# Editing a minibinder against FMN-dependent NADPH-azoreductase

The target was an FMN-dependent NADPH-azoreductase from Bacilli.

Target sequence: MIFIGFPIFQASIPGSLKNVFDLLPVNAFHDKVIGLVATAGSSKHYLIPEMHLKPILSYMKAHTMQTYVFIEEKDFSNQQIVNDDVVFRLKALAQSTMRTAKVQQQVLEEENNQYDF

Starting binder: GSKVKVVDFTPEALDDDDDENTIIFANPPVDDDLDDDVKKRIKKAAKRGESTFSKILKFIMAEDNMPFKYITIRKN

Predicted structure:
Amino acid sequence: MIFIGFPIFQASIPGSLKNVFDLLPVNAFHDKVIGLVATAGSSKHYLIPEMHLKPILSYMKAHTMQTYVFIEEKDFSNQQIVNDDVVFRLKALAQSTMRTAKVQQQVLEEENNQYDF
Amino acid sequence: GSKVKVVDFTPEALDDDDDENTIIFANPPVDDDLDDDVKKRIKKAAKRGESTFSKILKFIMAEDNMPFKYITIRKN
């Protein structure tokens, strides 16, 4: 399972992240369960993970979690998370991503074991 | 058991150990040639990213105590 965290810069994902994706094969995330976390300076960028990142990950064959955590300027104090709802959502993301990854691994193992004659 | 392994972001880092959990922190690297305002923005985002992923790691470790690797984007 993979967690991708990124700040939103210039209303998009960081160019350095896009460059890494450009150097990977198209199937680099095949059978990977991916949880997303974005940080931003304002709430107006809430849809950037949905509109800019998820299409790339879907093209690269990832199983990206439907819900992602978005953390904005007001959720930090001294660069530490101070919003308890954000902490709850991070916990929920970690648990749901781990659960989804475990279920997928179990299915893949069962498919490999079905041919016993 | 549990360990943190820092690796470069490569195809091999994604495929090496199927049982390992991976955390990718996609903050741009700081380069001395960048403008001071850009460096400050990157450093602020880095600290926020560290705070965020320390909480994710804590929740992962409390649930299953499994190994993971931490992948960061490094300057070439």
């Amino acid at each position: 399972m993979i967690f991708i965290g990124f700040p939103i810069f210039q209303a998009s994902i960081p160019g350095s992240l896009k460059n890494v994706f450009d150097l990977l094969p198209v199937n680099a995330f095949h059978d990977k369960v991916i949880g997303l976390v974005a940080t931003a300076g304002s709430s107006k960028h809430y849809l950037i993970p949905e509109m800019h990142l998820k299409p790339i990950l879907s093209y690269m064959k990832a199983h990206t979690m439907q819900t992602y955590v978005f953390i904005e300027e007001k959720d930090f104090s001294n660069q530490q998370i101070v919003n308890d709802d954000v902490v709850f959502r991070l916990k929920a993301l970690a648990q749901s991503t781990m659960r989804t990854a475990k279920v997928q691994q179990q299915v893949l193992e069962e498919e490999n074991n079905q041919y016993d004659f | 058991g549990s360990k943190v392994k820092v690796v470069d972001f490569t195809p091999e880092a994604l495929d090496d150990d199927d049982d390992e959990n991976t955390i990718i922190f996609a903050n741009p690297p700081v380069d001395d040639d960048l403008d001071d305002d850009v460096k400050k923005r990157i450093k602020k985002a880095a600290k926020r990213g560290e705070s965020t992923f320390s909480k994710i790691l804590k929740f992962i470790m409390a649930e299953d105590n499994m190994p993971f690797k931490y992948i960061t984007i490094r300057k070439n």

All structures and binding effects described here were predicted, and none was measured.

## The binder's loops and helix 2

Round 1 introduced p.Pro29Tyr, which the calculation strongly disfavored. Binder Pro29, in a loop, had only grazed target Ser16, yet the tyrosine variant had no reliable pose. So faint a contact does not explain the result, though proline's rigidity may have shaped the loop.

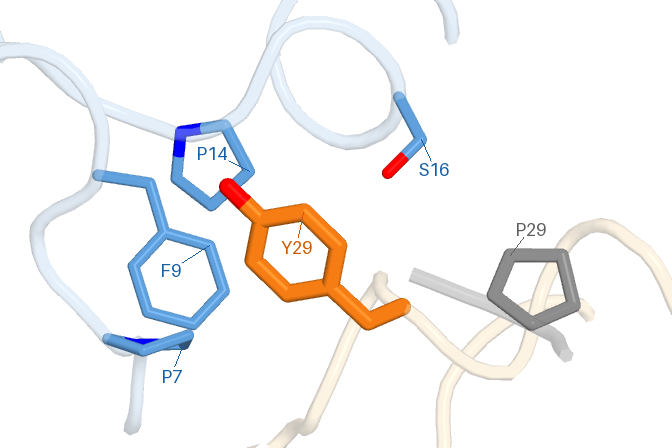
The p.Pro29Tyr site with target Pro7, Phe9, Pro14 and Ser16, showing the old side chain in gray, the new one in orange and target residues in blue. These views use one predicted model apiece and draw its polar contacts as dashes; the text counts only contacts that most of the models share.

In round 2, p.Phe53Lys was also heavily disfavored. Binder Phe53, on helix 2, had packed against target Phe3 and Gly5, and lysine left the docking uncertain. Burying a charge against that nonpolar strand was probably costly.

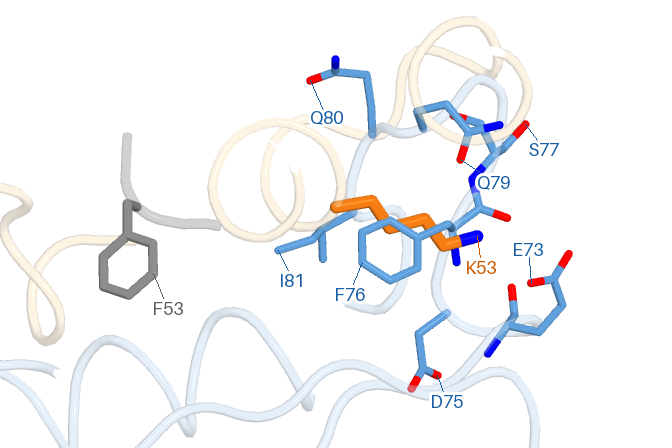
The p.Phe53Lys variant laid onto the earlier pose, with target Glu73, Phe76, Gln79, Gln80 and Ile81.

Round 3 tried p.Arg48Asn/p.Ile73Asp and was disfavored by a wide margin, with no dependable pose. On helix 2, binder Arg48 had formed a salt bridge with target Glu73, a hydrogen bond with Gln79 and packing with Phe76 and Gln79. Binder Ile73, in a loop, had rested on target Ser16 and Val20. Asparagine is short and neutral, while aspartate suits nonpolar packing poorly, so either edit could have been responsible.

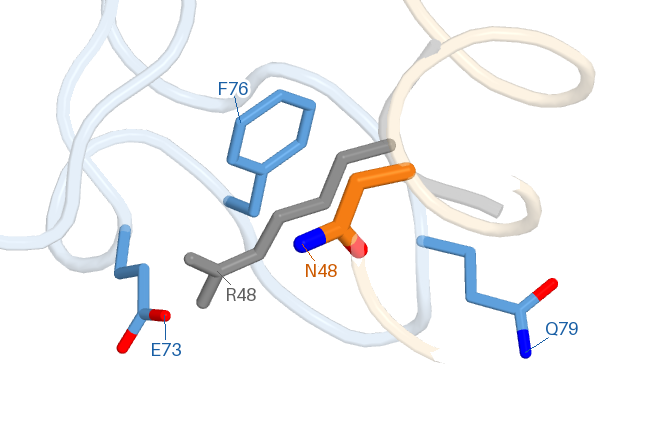
The p.Arg48Asn site with target Glu73, Phe76 and Gln79.

The calculation strongly disfavored round 4, p.Ile56Phe/p.Asp64Glu, which could not be placed confidently. Binder Ile56 on helix 2 had packed against target Phe3 and Leu90, whereas loop residue Asp64 had just brushed target Met98 and Lys102. An aromatic ring may have crowded the core, but the edits were not tested separately.

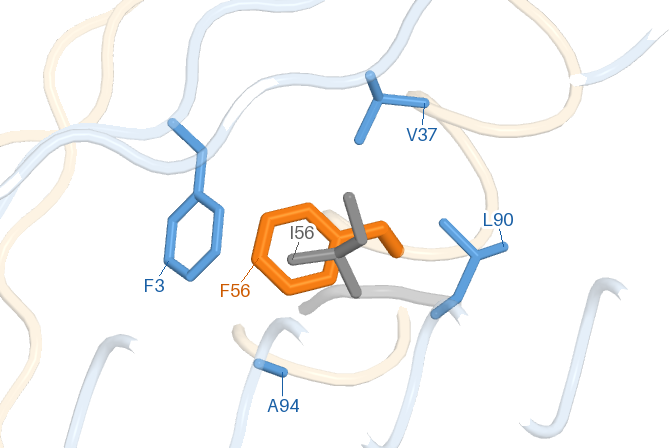
The p.Ile56Phe site, with the variant laid onto the earlier pose, beside target Phe3, Val37, Leu90 and Ala94.

## The paired strand and both helices

Round 5, p.Ala26Ser, was disfavored and yielded no trustworthy pose. Binder Ala26 on strand 2 had hydrogen-bonded backbone to backbone with target Gly5 and packed against Phe6 and Leu17. A hydroxyl there may have lacked a polar partner.

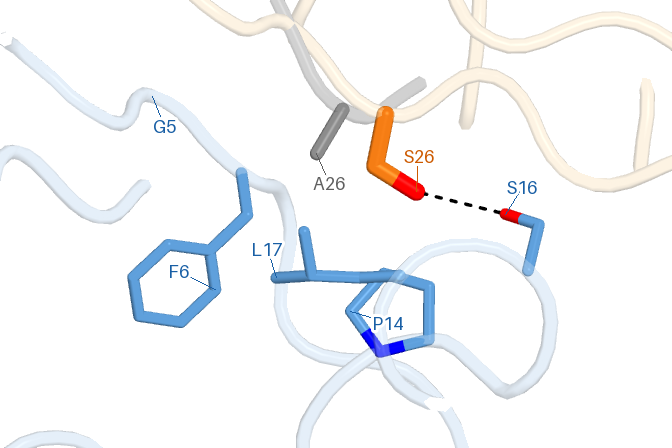
The p.Ala26Ser site with target Gly5, Phe6 and Leu17.

Round 6 combined p.Asp15Leu/p.Arg48Ile and was strongly disfavored, again without a settled pose. Binder Asp15 on helix 1 had made no lasting target contact. Isoleucine at binder position 48 could reproduce neither the salt bridge to target Glu73 nor the hydrogen bond to Gln79.

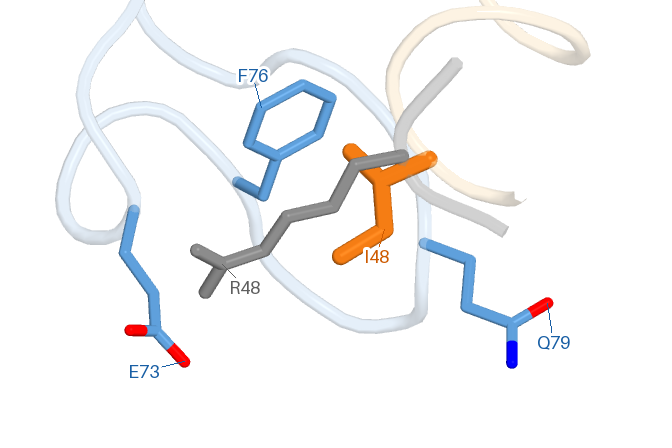
The p.Arg48Ile site with target Glu73, Phe76 and Gln79.

Round 7 tested p.Asp15Leu alone, and the calculation favored it, making it the working design. Where aspartate had no steady partner, leucine packed against target Leu24 and Pro25, apparently extending the hydrophobic interface. Binder Pro11 also reached target Leu23, although binder Leu14 lost target Phe29. This pointed to the Arg48 replacement as the problem in round 6.

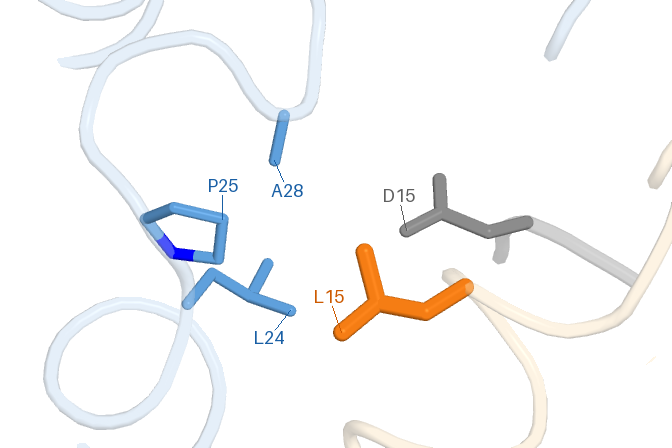
The p.Asp15Leu site, with the old binder laid onto the new pose, beside target Leu24, Pro25 and Ala28.

In round 8, p.Ser51Arg/p.Lys55Arg was sharply disfavored and left the binder's position unresolved. On helix 2, Ser51 had hydrogen-bonded to target Gln80, and Lys55 had lain against target Ile81, Val87 and Leu90. Bulky guanidinium groups may not have fitted here, although neither edit could be blamed individually.

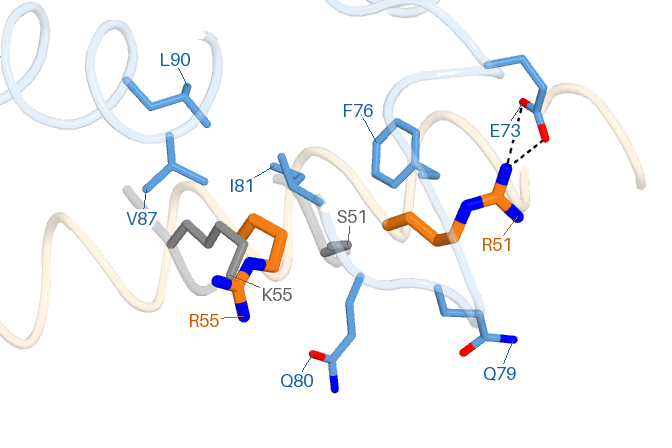
The p.Ser51Arg/p.Lys55Arg sites with target Gln80, Ile81, Val87 and Leu90.

Round 9 brought p.Phe9Leu/p.Ile60Val, which was favored and carried forward. In a binder loop, Phe9 had touched target Leu17 and Val20, and leucine kept only Val20. On helix 2, Val60 retained isoleucine's packing against target Phe3 and Met98, while binder Glu63 lost a hydrogen bond to target Gln95. These contacts do not explain the gain, and neither smaller side chain could be credited alone.

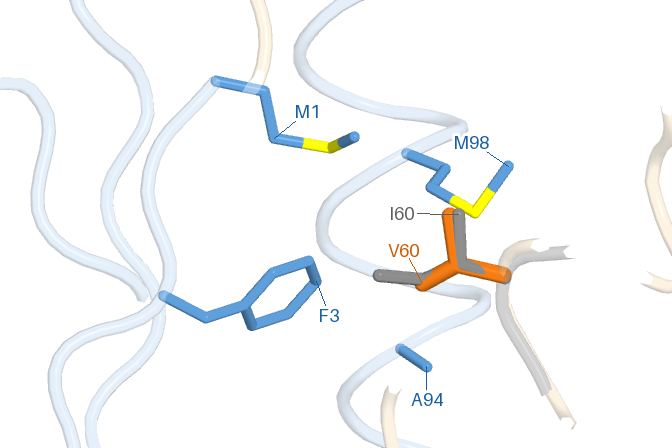
The p.Ile60Val site with target Met1, Phe3, Ala94 and Met98.

## Strand 2 and the loops near target Ser16

Round 10, p.Ala26Gly, was strongly disfavored and gave no reliable pose. Glycine removed the methyl group that had packed against target Leu17, and its flexibility may have loosened the pairing with target Gly5. Together with the serine result, this suggested a need for a small nonpolar side chain.

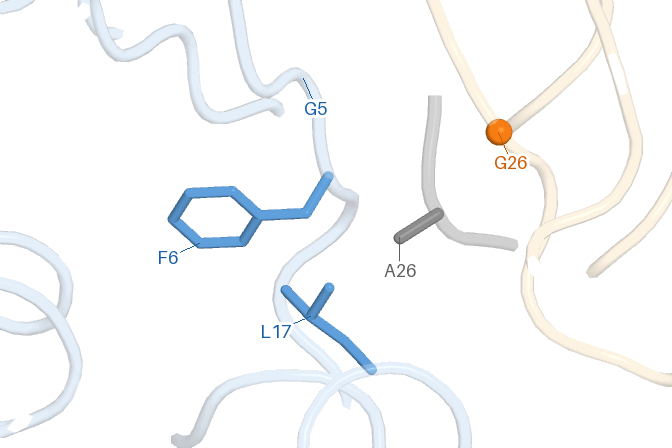
The p.Ala26Gly variant laid onto the earlier pose, with target Gly5, Phe6 and Leu17.

Next door on strand 2, round 11's p.Phe25Gln was heavily disfavored too. The binder's ring had covered target Gly5, Phe6 and Pro7, and with glutamine the docking became uncertain. A flexible, polar amide was probably a poor substitute for that broad nonpolar surface.

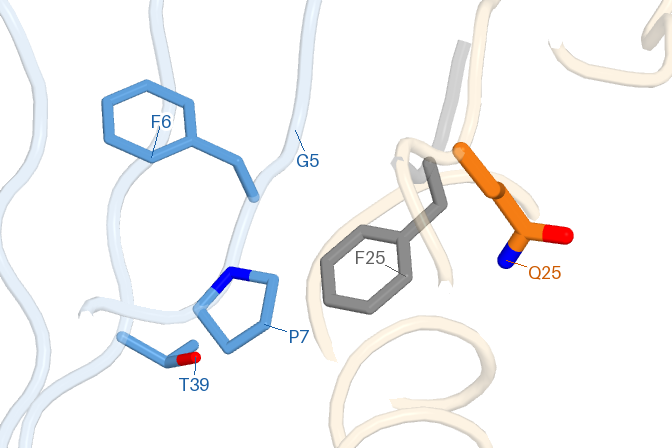
The p.Phe25Gln site with target Gly5, Phe6, Pro7 and Thr39.

The calculation favored p.Ile73Val in round 12, and it joined the working design. By then this binder loop residue only skimmed target Ser16, as did its replacement. New hydrogen bonds appeared elsewhere, from binder Asn21 to the backbone of target Met1, from the backbone of binder Asn27 to target Ser16, and from binder Glu63 to target Gln95. The benefit may therefore have been indirect, through a small shift in seating.

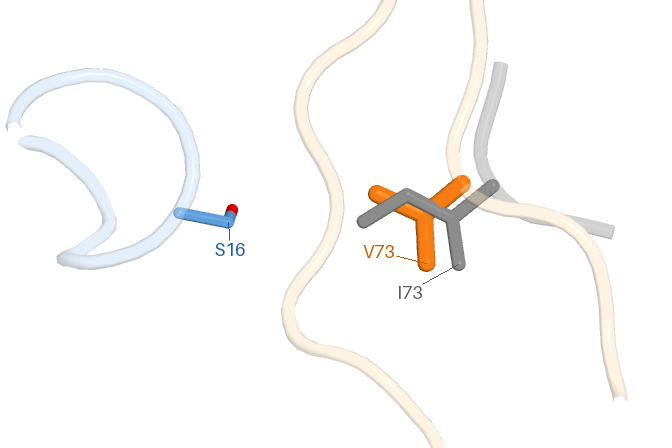
The p.Ile73Val site with target Ser16.

## Around the target's first strand and long helix

Round 13 introduced p.Phe59Ile, which was disfavored. On helix 2, binder Phe59 had spanned target Val87, Leu90 and Lys91, whereas isoleucine touched Lys91 and Ala94. Binder Asp64 also lost its salt bridge to target Lys102, and binder Met66 its packing on target Met1. The smaller, branched side chain seemed to cover the target helix less well.

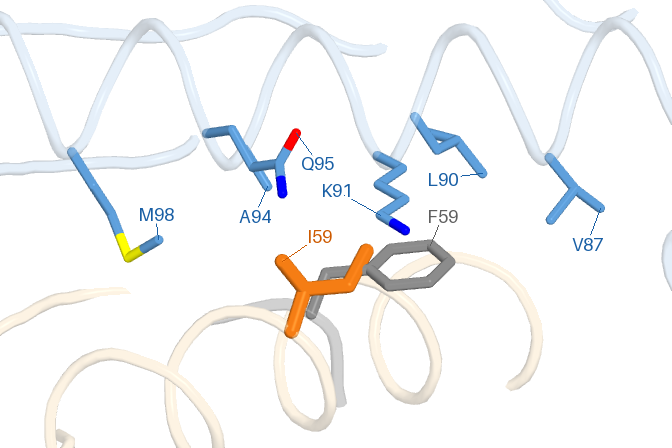
The p.Phe59Ile site with target Val87, Leu90, Lys91 and Ala94.

In round 14, p.Phe68Asn was strongly disfavored. Binder Phe68 on strand 3 had packed against target Met1 and Phe3, but asparagine found no steady partner. The Asn21 hydrogen bond and Asp64 salt bridge also disappeared, as did binder Thr52's contact with target Leu90. The ring may thus have braced more than its immediate surroundings.

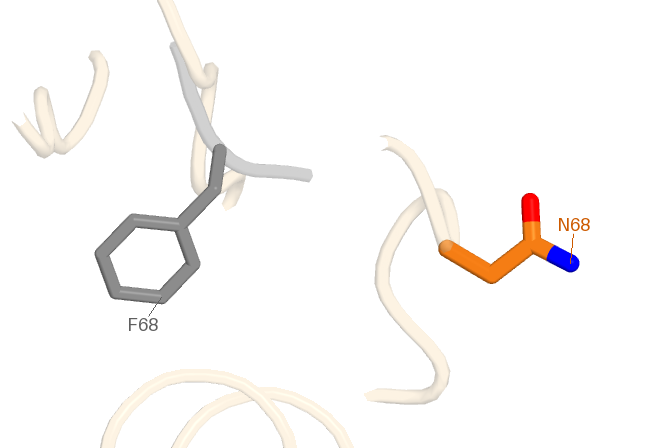
The p.Phe68Asn site, with the old binder laid onto the new pose and no target residue near enough to draw.

Round 15 paired p.Ala26Val/p.Phe59Tyr, and the calculation disfavored it by a large margin. Binder Val26 kept the pairing with target Gly5 and the Leu17 contact, adding Phe6 and Pro14. Binder Tyr59 kept target Leu90 and Lys91 but lost Val87. Binder Thr52 gained target Val37, yet binder Phe25, Asn27 and Pro28 lost their respective contacts with target Pro7, Ser16 and Pro14. Valine may have pushed its neighbors away, though tyrosine could have contributed to the outcome.

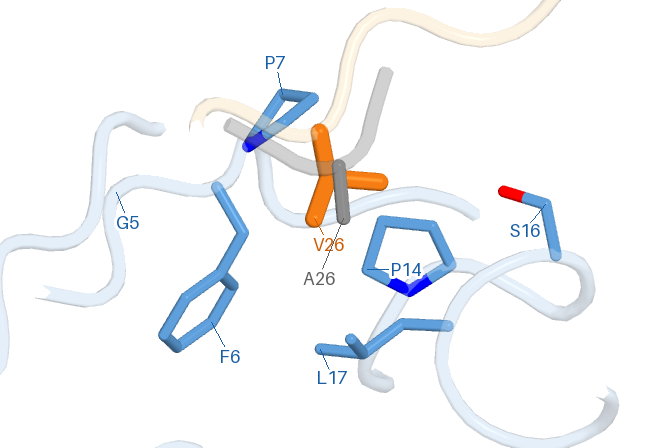
The p.Ala26Val site with target Gly5, Phe6, Pro14 and Leu17.

Round 16, p.Phe53Met, was favored and became the working design. Like phenylalanine before it, methionine packed against target Phe3, Gly5 and Val37. Binder Ile56 gained target Val37, while binder Ser51 stopped packing on target Gln80. Methionine is flexible and, unlike the lysine of round 2, uncharged, so it may have settled into this nonpolar site more easily than a rigid ring.

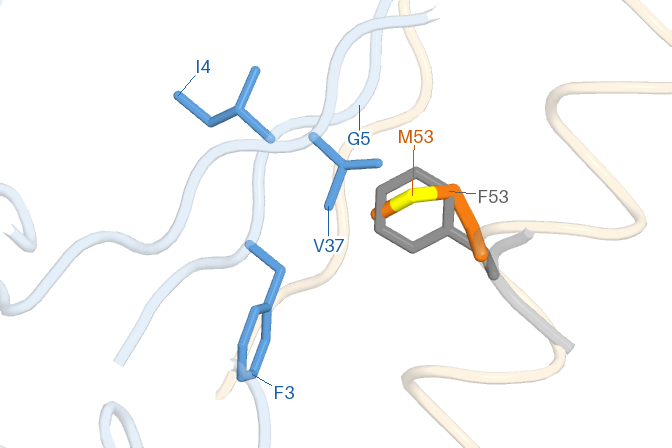
The p.Phe53Met site with target Phe3, Ile4, Gly5 and Val37.

## The ends of strand 2

With p.Thr22Ile in round 17, the calculation was essentially indifferent, and the edit was not kept. Both binder residues paired with the backbone of target Met1 and Phe3 and packed against Ile2. The position seemed to contribute mainly through its backbone, which either β-branched side chain could support.

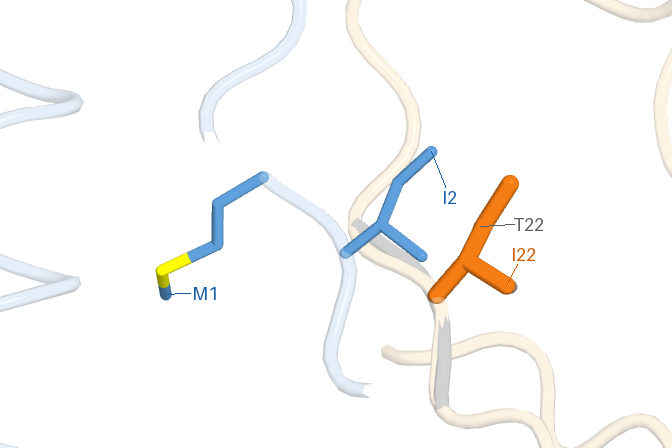
The p.Thr22Ile site with target Met1 and Ile2.

Round 18 tried p.Asn27Thr, which was disfavored. In the loop after strand 2, threonine kept the backbone hydrogen bond to target Ser16 and added packing on Pro7. Binder Pro11 gained target Leu24 and binder Phe25 gained target Phe6, but binder Ile24, Ile42 and Ile56 lost target Ile2, Phe9 and Val37, respectively. Those scattered losses may have outweighed the gains.

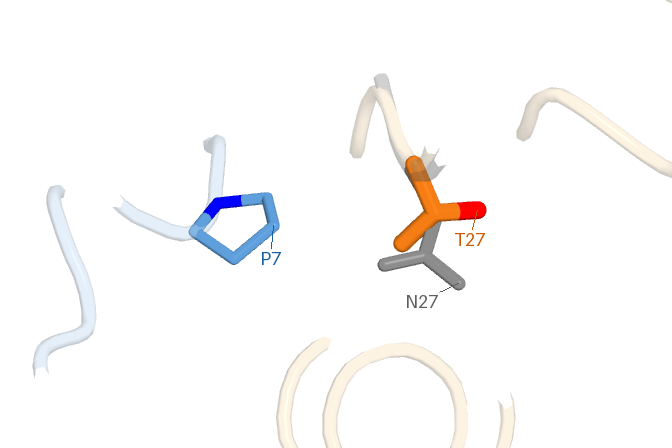
The p.Asn27Thr site with target Pro7.

## What the predictions favor at this interface

The best design came from round 16 and carried p.Phe9Leu/p.Asp15Leu/p.Phe53Met/p.Ile60Val/p.Ile73Val. The calculation strongly favored it over the start and modelled its interface with confidence.

Final binder: GSKVKVVDLTPEALLDDDDENTIIFANPPVDDDLDDDVKKRIKKAAKRGESTMSKILKFVMAEDNMPFKYITVRKN

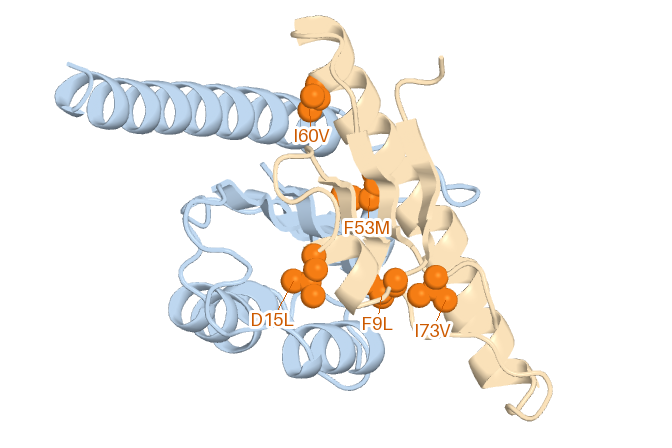
The final complex, with the target in pale blue, the binder in pale orange and the side chains changed from the start as orange spheres.

The predictions favored a binder strand, residues 22 to 26, paired with the backbone of target Met1, Phe3 and Gly5. Threonine or isoleucine served at binder position 22, while 25 preferred phenylalanine to glutamine. Position 26 preferred alanine to serine or glycine, and the following loop did best with Asn27 and Pro29 retained.

Around target Phe3, Val37, Leu90 and Met98, the predictions favored nonpolar packing from binder Met53, Ile56, Phe59, Val60 and Phe68. Binder Leu15 added cover over target Leu24 and Pro25, and valine was preferred at binder position 73. At the polar rim, the favored designs all kept binder Arg48 against target Glu73 and Gln79, with binder Ser51 beside target Gln80.

The changes to avoid were charged or polar groups in the nonpolar core and, probably, loss of Arg48. Extra bulk at binder positions 26, 51, 55 and 56 was also suspect, though it was only tested in paired edits.